The target is a PadR family transcriptional regulator, or possibly one domain of it. Its binding site is a largely hydrophobic surface of helices, rich in phenylalanine and leucine and edged with charged residues, which continues onto neighbouring loops and strands.

Target sequence: MVPCPEAMRIGSMVKFYTLCLLKEGPKHGYDLLTQLKVKLDSGISTSQVYPFLASLEKHGYIAVKRTGQRGKKVYRLTAEGQLFVNGFLQRFGDLVHLALEPKLRSCTHCGCKLLEGGVQERMGGRKLTFCCHHCAGSFRKMHH

The starting design is a 90-residue minibinder: QDAEEKFSEKSEEIREAIENGEITSMDEFDKALREMIKEFRAENRKEIEEEYKGASEEERRELHEKELEFRKRVVLELQELMILLLDRMV

Modelled complex:
């Protein structure tokens, strides 16, 4: 039984968003499922969430504590879990940021869109981007 | 090779390395990904310079849309690789 592409994509996002939700603070199990359904805008299988929680617990990254009148399970990050999640998300964010360079730019003089290239000149202590030397020259003359 | 081909080739190599246990930590993953990103970004820069040569404003808008779509695919693949690594770590 080969999972369909959409089911695999949802499963991949479940693990990622579970970490994000636990970083916000302790969560009841049903709260996690409810919030995942909202974030992913689709059906979420308990078979994708609880094995991952069990693995996090096995590695010492979360703890389970029963609280309240009915002893409902609350999942929370341990100190080691917080270090792991923060490091994981920080590294992911840094890689995404790096992959999205160079920044999309616009010519300071004419406003045309640039993905790469153009002319950069320092004026008034600021580095300004222009699509060509003509635009840079025209800008200098107008803002002399 | 164009930037999309270079990205696809290196991404597959990294996926195999994770599956084979050659990459098992965030430090190893981070190093491999940074090398890959630098390579395809360098190729993409060359492609953008060539395509923008003489491009009209409308053609530049179309190139921006293509680049945005490529960036979406890159982010999605980075997410999938990170999840694959997460499965190996946790």
């Amino acid at each position: 039984m080969v999972p369909c592409p959409e089911a695999m994509r949802i499963g991949s996002m479940v693990k990622f968003y579970t970490l994000c939700l636990l970083k916000e603070g302790p969560k009841h199990g049903y709260d996690l499922l409810t919030q995942l359904k909202v974030k992913l805008d689709s059906g979420i299988s308990t078979s994708q969430v609880y094995p991952f929680l069990a693995s996090l617990e096995k590695h010492g990254y979360i703890a389970v504590k029963r609280t309240g009148q009915r002893g409902k399970k609350v999942y929370r990050l341990t100190a080691e879990g917080q270090l792991f999640v923060n490091g994981f998300l920080q590294r992911f964010g840094d890689l995404v940021h790096l992959a999205l360079e160079p920044k999309l730019r616009s010519c300071t003089h004419c406003g045309c869109k640039l993905l790469e290239g153009g002319v950069q000149e320092r004026m008034g202590g600021r580095k300004l981007t222009f699509c060509c030397h003509h635009c840079a020259g025209s800008f200098r003359k107008m803002h002399h | 090779q164009d930037a999309e081909e270079k990205f696809s080739e290196k991404s597959e190599e990294i996926r195999e390395a994770i599956e084979n246990g050659e990459i098992t930590s965030m430090d190893e993953f981070d190093k491999a990904l940074r090398e890959m990103i630098k390579e395809f970004r360098a190729e993409n820069r060359k492609e953008i310079e060539e395509e923008y040569k003489g491009a009209s404003e409308e053609e530049r808008r179309e190139l921006h849309e293509k680049e945005l779509e490529f960036r979406k695919r890159v982010v999605l693949e980075l997410q999938e690789l990170m999840i694959l690594l997460l499965d190996r770590m946790v």

The binder meets the target mainly through its second and third helices. Structures and the effects of changes on binding are all computed here, not measured. Each mutant carries changes to the binder and is compared with the reference, the best design up to that point.

The first mutant changes arginine 71 to lysine, leucine 78 to tyrosine and isoleucine 83 to leucine, all in the third helix, and is predicted to bind more weakly. Arg71 hydrogen-bonds to the backbone of target Leu100 and Pro102, whereas lysine rests against target Leu115. Tyr78 gives up target Val96, and Leu83 trades target Ser12 and Lys15 for Met8 and Phe92. The whole binder shifts, and no single change can be blamed.

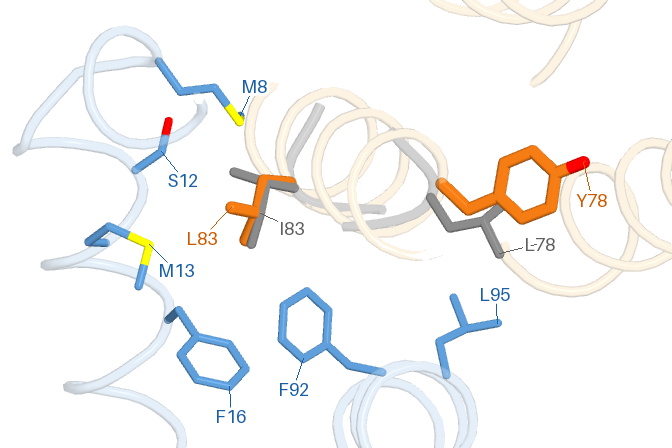
Isoleucine 83 to leucine and leucine 78 to tyrosine, with old side chains in gray, new ones in orange, and target residues including Met8, Phe16, Phe92 and Leu95 in blue. Here and below, any dashes link polar atoms that lie close in one sampled model; the text goes by what most predictions agree on, which may be fewer bonds.

Changing valine 74 to tyrosine, methionine 82 to valine and isoleucine 83 to glycine leaves predicted binding about the same. Tyr74 adds a hydrogen bond to the backbone of target Leu95, and Val82 keeps target Phe88 and Phe92 while reaching Phe16. Glycine, having no side chain, surrenders most of the packing at position 83. Gains and losses may cancel.

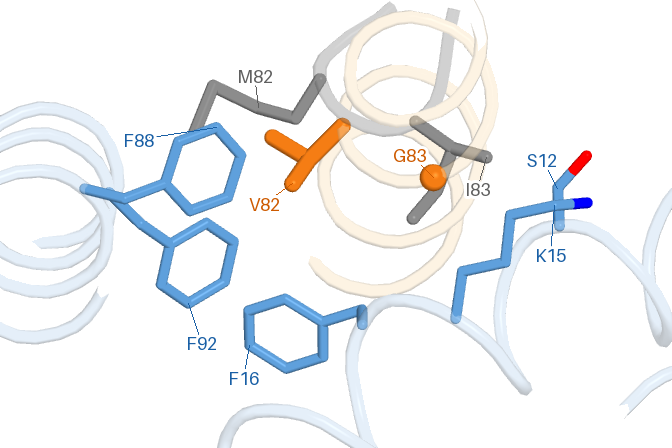
Methionine 82 to valine and isoleucine 83 to glycine, beside target Lys15, Phe16, Phe88 and Phe92.

Aspartate 27 to leucine, leucine 68 to isoleucine and leucine 78 to glutamate are together predicted to impair binding severely. In the reference, Asp27 forms a salt bridge with target Arg91, while Leu68 and Leu78 lie against target Leu104 and Val96, respectively. The mutant cannot be placed reliably on the target, so its contacts are unknown. Losing a charge pair and putting a carboxylate on a nonpolar surface are both plausible costs.

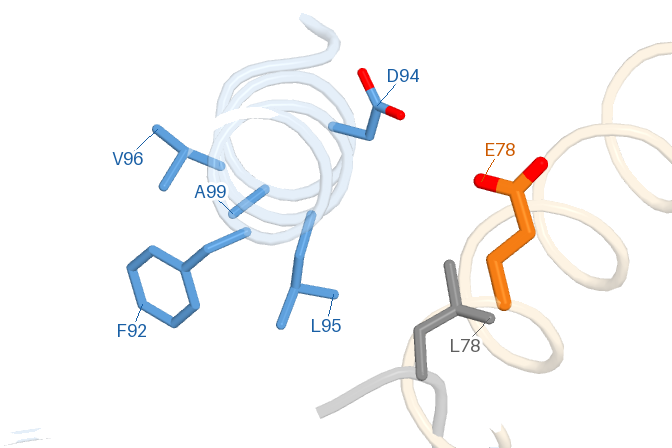
Leucine 78 to glutamate, with target Phe92, Asp94, Leu95 and Val96.

With alanine 42 to glutamate and leucine 86 to methionine, the binder is predicted to bind more tightly. Position 42, in the second helix, has no lasting contact before or after. Met86 keeps the leucine's contacts with target Phe52, Phe84 and Phe88, though not Leu19, and binder Gln79 gains target Met13 and Phe16. Flexible methionine may let the helix settle better against the aromatic rings, but its effect is not isolated. Both changes pass into the new reference.

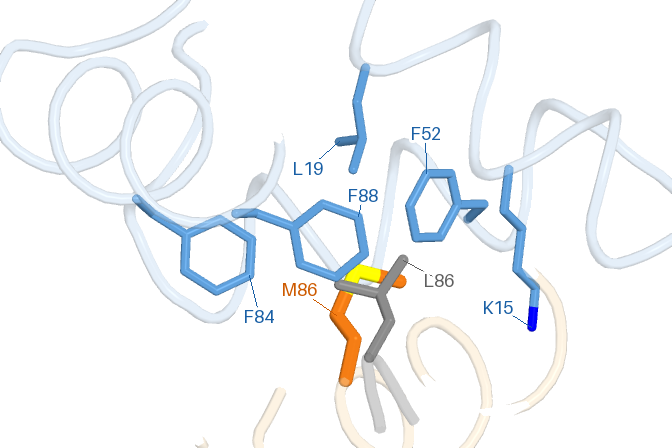
Leucine 86 to methionine, among target Leu19, Phe52, Phe84 and Phe88.

The next mutant combines isoleucine 37 to tyrosine, arginine 71 to tryptophan and leucine 76 to glutamate, and is predicted to bind far more weakly. In the reference, Ile37 nestles against target Leu95, Leu98 and Ala99, Arg71 bonds to a target loop, and Leu76 touches target Arg9. No dependable arrangement emerges for the mutant, so crowding by the large rings is only a possible explanation.

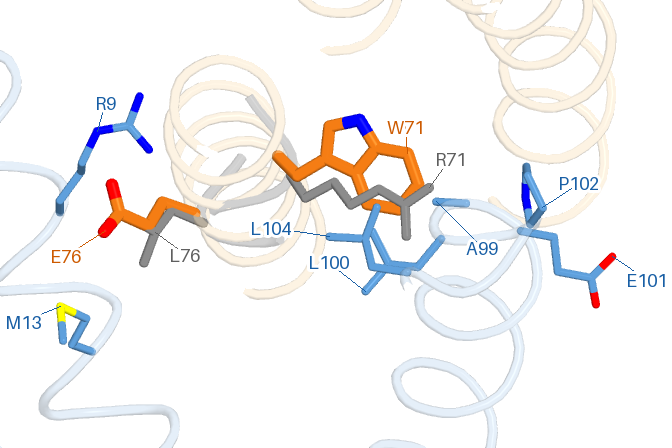
Arginine 71 to tryptophan and leucine 76 to glutamate, with target Arg9, Met13, Leu100 and Pro102.

Predicted binding holds steady with aspartate 30 to tyrosine and valine 90 to asparagine. Position 30 loses its salt bridge to target Arg91, but tyrosine still lies along that residue and hydrogen-bonds to target Asp94. At the binder's tip, Asn90 exchanges packing against target Ser55 and Tyr61 for a hydrogen bond to His59. These look like even trades, and neither is kept.

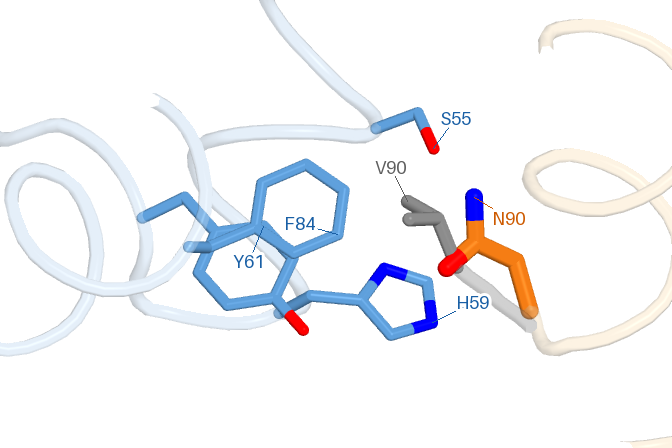
Valine 90 to asparagine, near target Ser55, His59 and Tyr61.

Changing aspartate 27 to asparagine, arginine 41 to tyrosine and leucine 78 to asparagine is predicted to impair binding greatly. These changes remove a charge paired with target Arg91, an arginine bonded to the backbone of target Glu101, and a leucine covering target Leu95 and Val96. The new complex is too uncertain to interpret. Binder positions 27 and 78 again change together, so their effects cannot be separated.

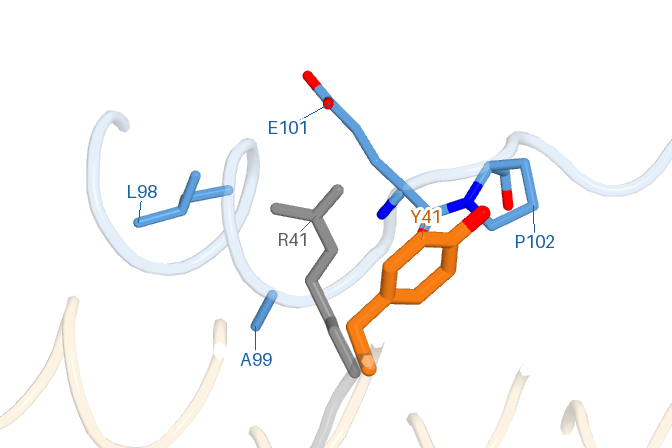
Arginine 41 to tyrosine, with target Leu98, Ala99, Glu101 and Pro102.

A mutant carrying valine 75 to leucine, aspartate 87 to glutamate and valine 90 to histidine is predicted to bind more weakly. Local contacts hardly explain this: Leu75 keeps target Val96 and Leu100, Glu87 preserves the salt bridge to target Lys15, and His90 loses target Ser55 but hydrogen-bonds to Tyr61. The cost may lie farther away, where binder Arg41 lets go of target Ala99 and Glu101.

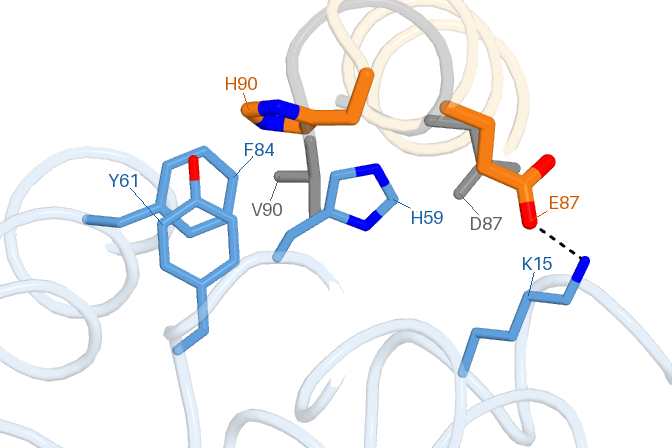
Valine 90 to histidine and aspartate 87 to glutamate, beside target Lys15, His59 and Tyr61.

Histidine 64 to aspartate with arginine 71 to leucine is predicted to preserve binding. Position 64 loses its hold on target Leu104, Lys113 and Leu115. Leucine cannot make the arginine's hydrogen bonds, but it lies against target Leu100 and Lys103, and binder Glu67 gains a salt bridge to that lysine. The bonds from Arg71 therefore seem replaceable when other contacts form. The reference stays as it is.

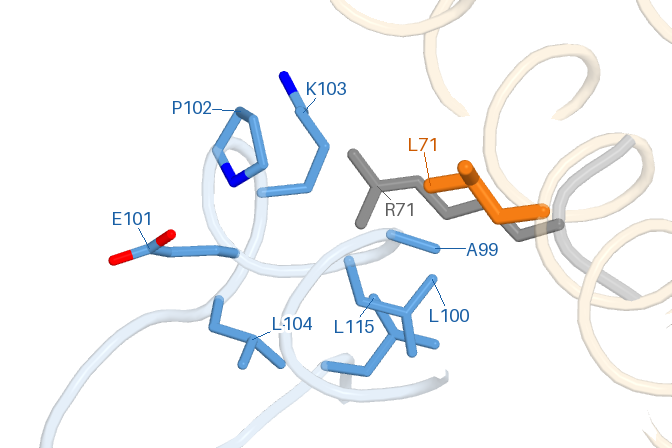
Arginine 71 to leucine, near target Leu100, Pro102, Lys103 and Leu104.

After isoleucine 37 to lysine, leucine 68 to glutamate and glutamate 77 to serine, the binder is predicted to bind much more weakly. Lys37 retains target Leu98 but not Leu95 or Ala99, Glu68 leaves target Leu104, and Ser77 drops a salt bridge to target Arg9. The binder also moves on the target. Charged groups are costly to strip of water, which may make them poor substitutes at these hydrophobic contacts.

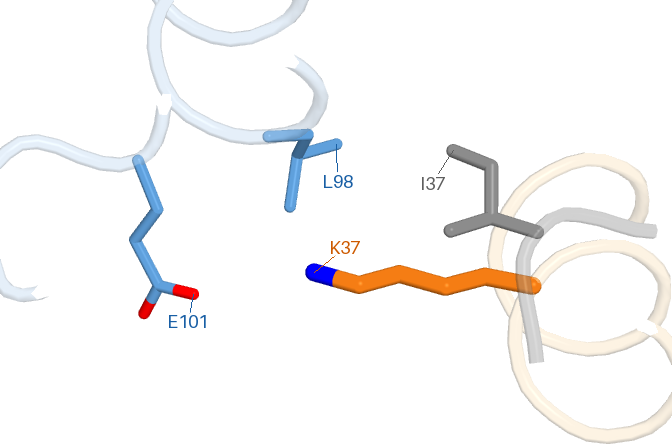
Isoleucine 37 to lysine, with target Leu98 and Glu101.

Isoleucine 48 to valine, glutamate 77 to arginine and methionine 86 to isoleucine make little difference to predicted binding and are not retained. Val48 touches target Leu115 in place of Glu116, and Ile86 meets the same target phenylalanines as methionine. Arg77 loses the salt bridge to target Arg9, suggesting that this bridge alone does not account for the previous mutant's result.

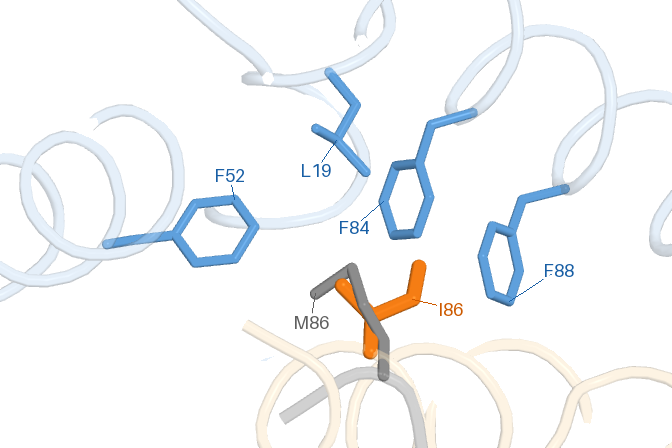
Methionine 86 to isoleucine, among target Leu19, Phe52, Phe84 and Phe88.

Combining aspartate 30 to isoleucine, isoleucine 48 to asparagine and isoleucine 83 to tryptophan is predicted to impair binding sharply. In the reference, Asp30 pairs with target Arg91, Ile48 touches target Glu116, and Ile83 fits among target Ser12, Lys15, Phe16 and Phe88. Tryptophan may be too large for that space, although the mutant yields no trustworthy structure against which to check this.

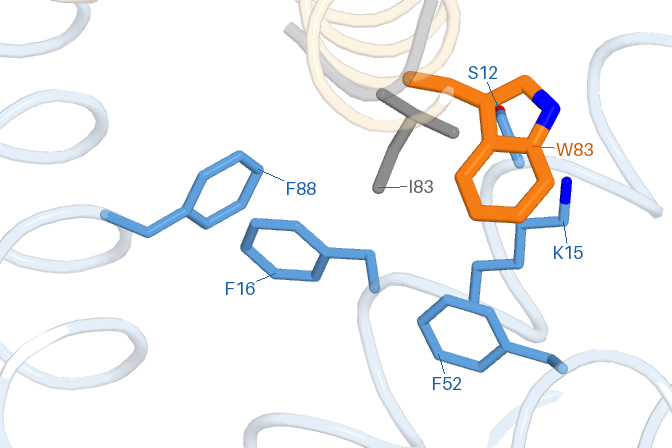
Isoleucine 83 to tryptophan, with target Ser12, Lys15, Phe16 and Phe88.

Phenylalanine 29 to leucine, leucine 76 to methionine and glutamine 79 to leucine are together predicted to improve binding. Phe29 only grazes target Leu95, and its replacement makes no persistent contact. Met76 keeps target Arg9 and extends to Met13. Leu79 gives up target Met13 and adds Phe88 to Phe16 and Phe92. Replacing a polar amide with hydrocarbon amid these rings is a likely benefit, though the changes are only tested together. This mutant becomes the reference.

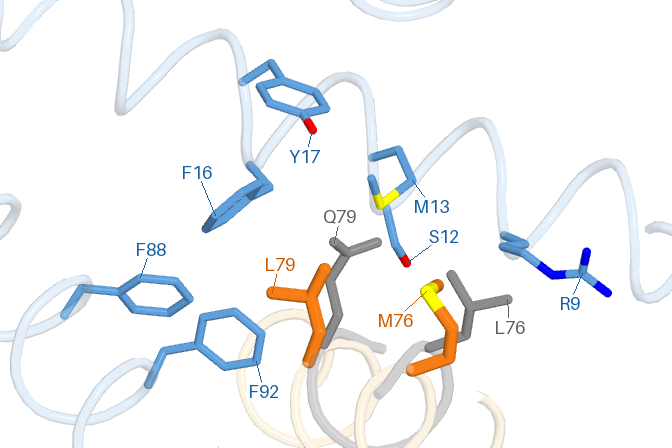
Glutamine 79 to leucine and leucine 76 to methionine, beside target Arg9, Met13, Phe16, Phe88 and Phe92.

With arginine 71 to isoleucine and valine 90 to glutamine, predicted binding is essentially unchanged. Like leucine before it, Ile71 forgoes the backbone hydrogen bonds and rests on target Leu100 and Lys103. Gln90 hydrogen-bonds to target Ser55 and stays against His59, another sign that the binder's tip accepts an amide. Neither change is carried forward.

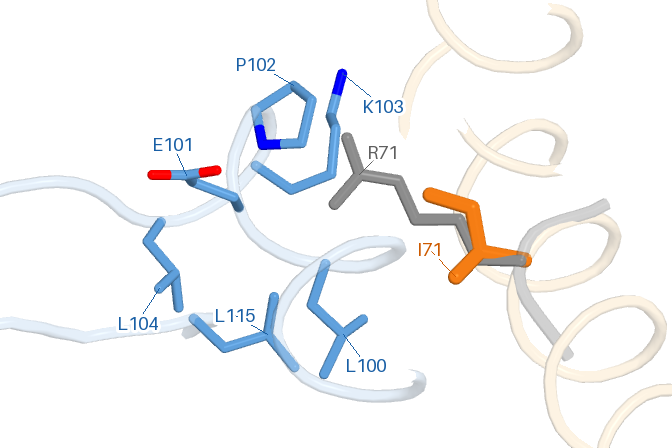
Arginine 71 to isoleucine, near target Leu100, Pro102, Lys103 and Leu104.

The mutant with methionine 26 to phenylalanine and isoleucine 37 to threonine is predicted to bind about as tightly as the reference, which stands. Phe26 keeps target Phe88 and Arg91 and adds Phe84. Thr37 loses target Leu95 but holds Leu98 and Ala99. Compact, uncharged and branched like isoleucine, threonine may fit here more readily than tyrosine or lysine.

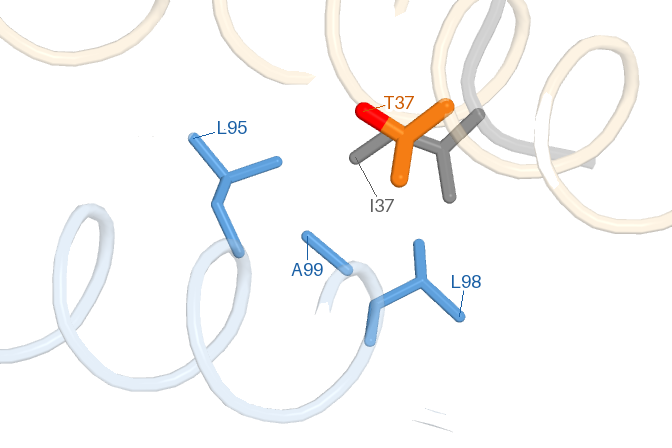
Isoleucine 37 to threonine, with target Leu95, Leu98 and Ala99.

Lysine 38 to arginine, arginine 45 to phenylalanine and valine 75 to isoleucine are predicted to leave binding much as it is. Position 38 engages the target in neither form. Phe45 picks up target Glu116, and Ile75 adds target Leu100 to Phe92 and Val96. Extra contacts thus do not always bring a predicted gain.

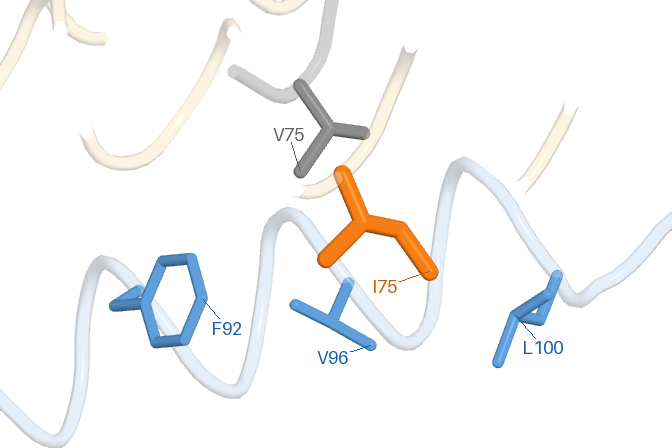
Valine 75 to isoleucine, beside target Phe92, Val96 and Leu100.

The best design overall carries phenylalanine 29 to leucine, alanine 42 to glutamate, leucine 76 to methionine, glutamine 79 to leucine and leucine 86 to methionine. It is predicted to bind far more tightly than the starting design, and its interface is modelled with confidence.

Final sequence: QDAEEKFSEKSEEIREAIENGEITSMDELDKALREMIKEFREENRKEIEEEYKGASEEERRELHEKELEFRKRVVMELLELMILLMDRMV

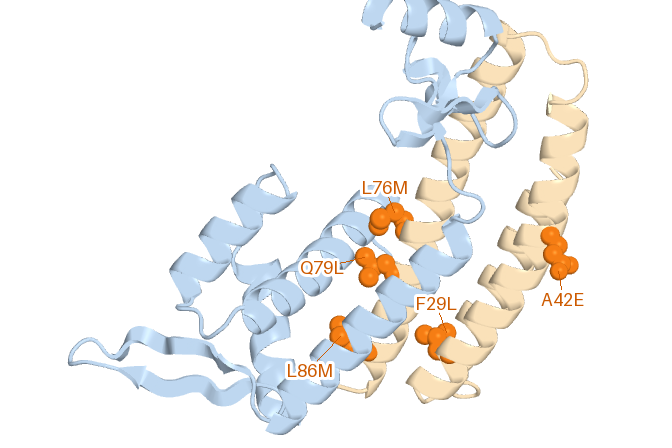
The final complex, with the target in pale blue, the binder in pale orange and side chains that differ from the start as orange spheres.

For this target, the predictions favor a third helix that presents medium-sized hydrophobic side chains. Binder Leu79, Met82, Ile83 and Met86 cover the target's cluster of Phe16, Phe52, Phe84, Phe88 and Phe92, with isoleucine also tolerated at 86, and binder Met76 reaches target Met13. Binder Ile37, Val75 and Leu78 continue this nonpolar face along target Phe92 to Ala99, and binder Leu68 covers target Leu104.

Around that core, the favored design pairs binder Asp27 and Asp30 with target Arg91, and binder Asp87 with target Lys15, although the bridge from Asp30 appears dispensable. Binder position 71 accepts arginine, leucine or isoleucine, and position 90 accepts valine or an amide.

The predictions argue against polar or charged side chains at binder position 78, charge at 37 or 68, bulky rings at 37, 41, 71 or 83, and loss of the acid at 27. Each of these warnings comes from mutants with several changes, so each marks a risk without establishing a cause.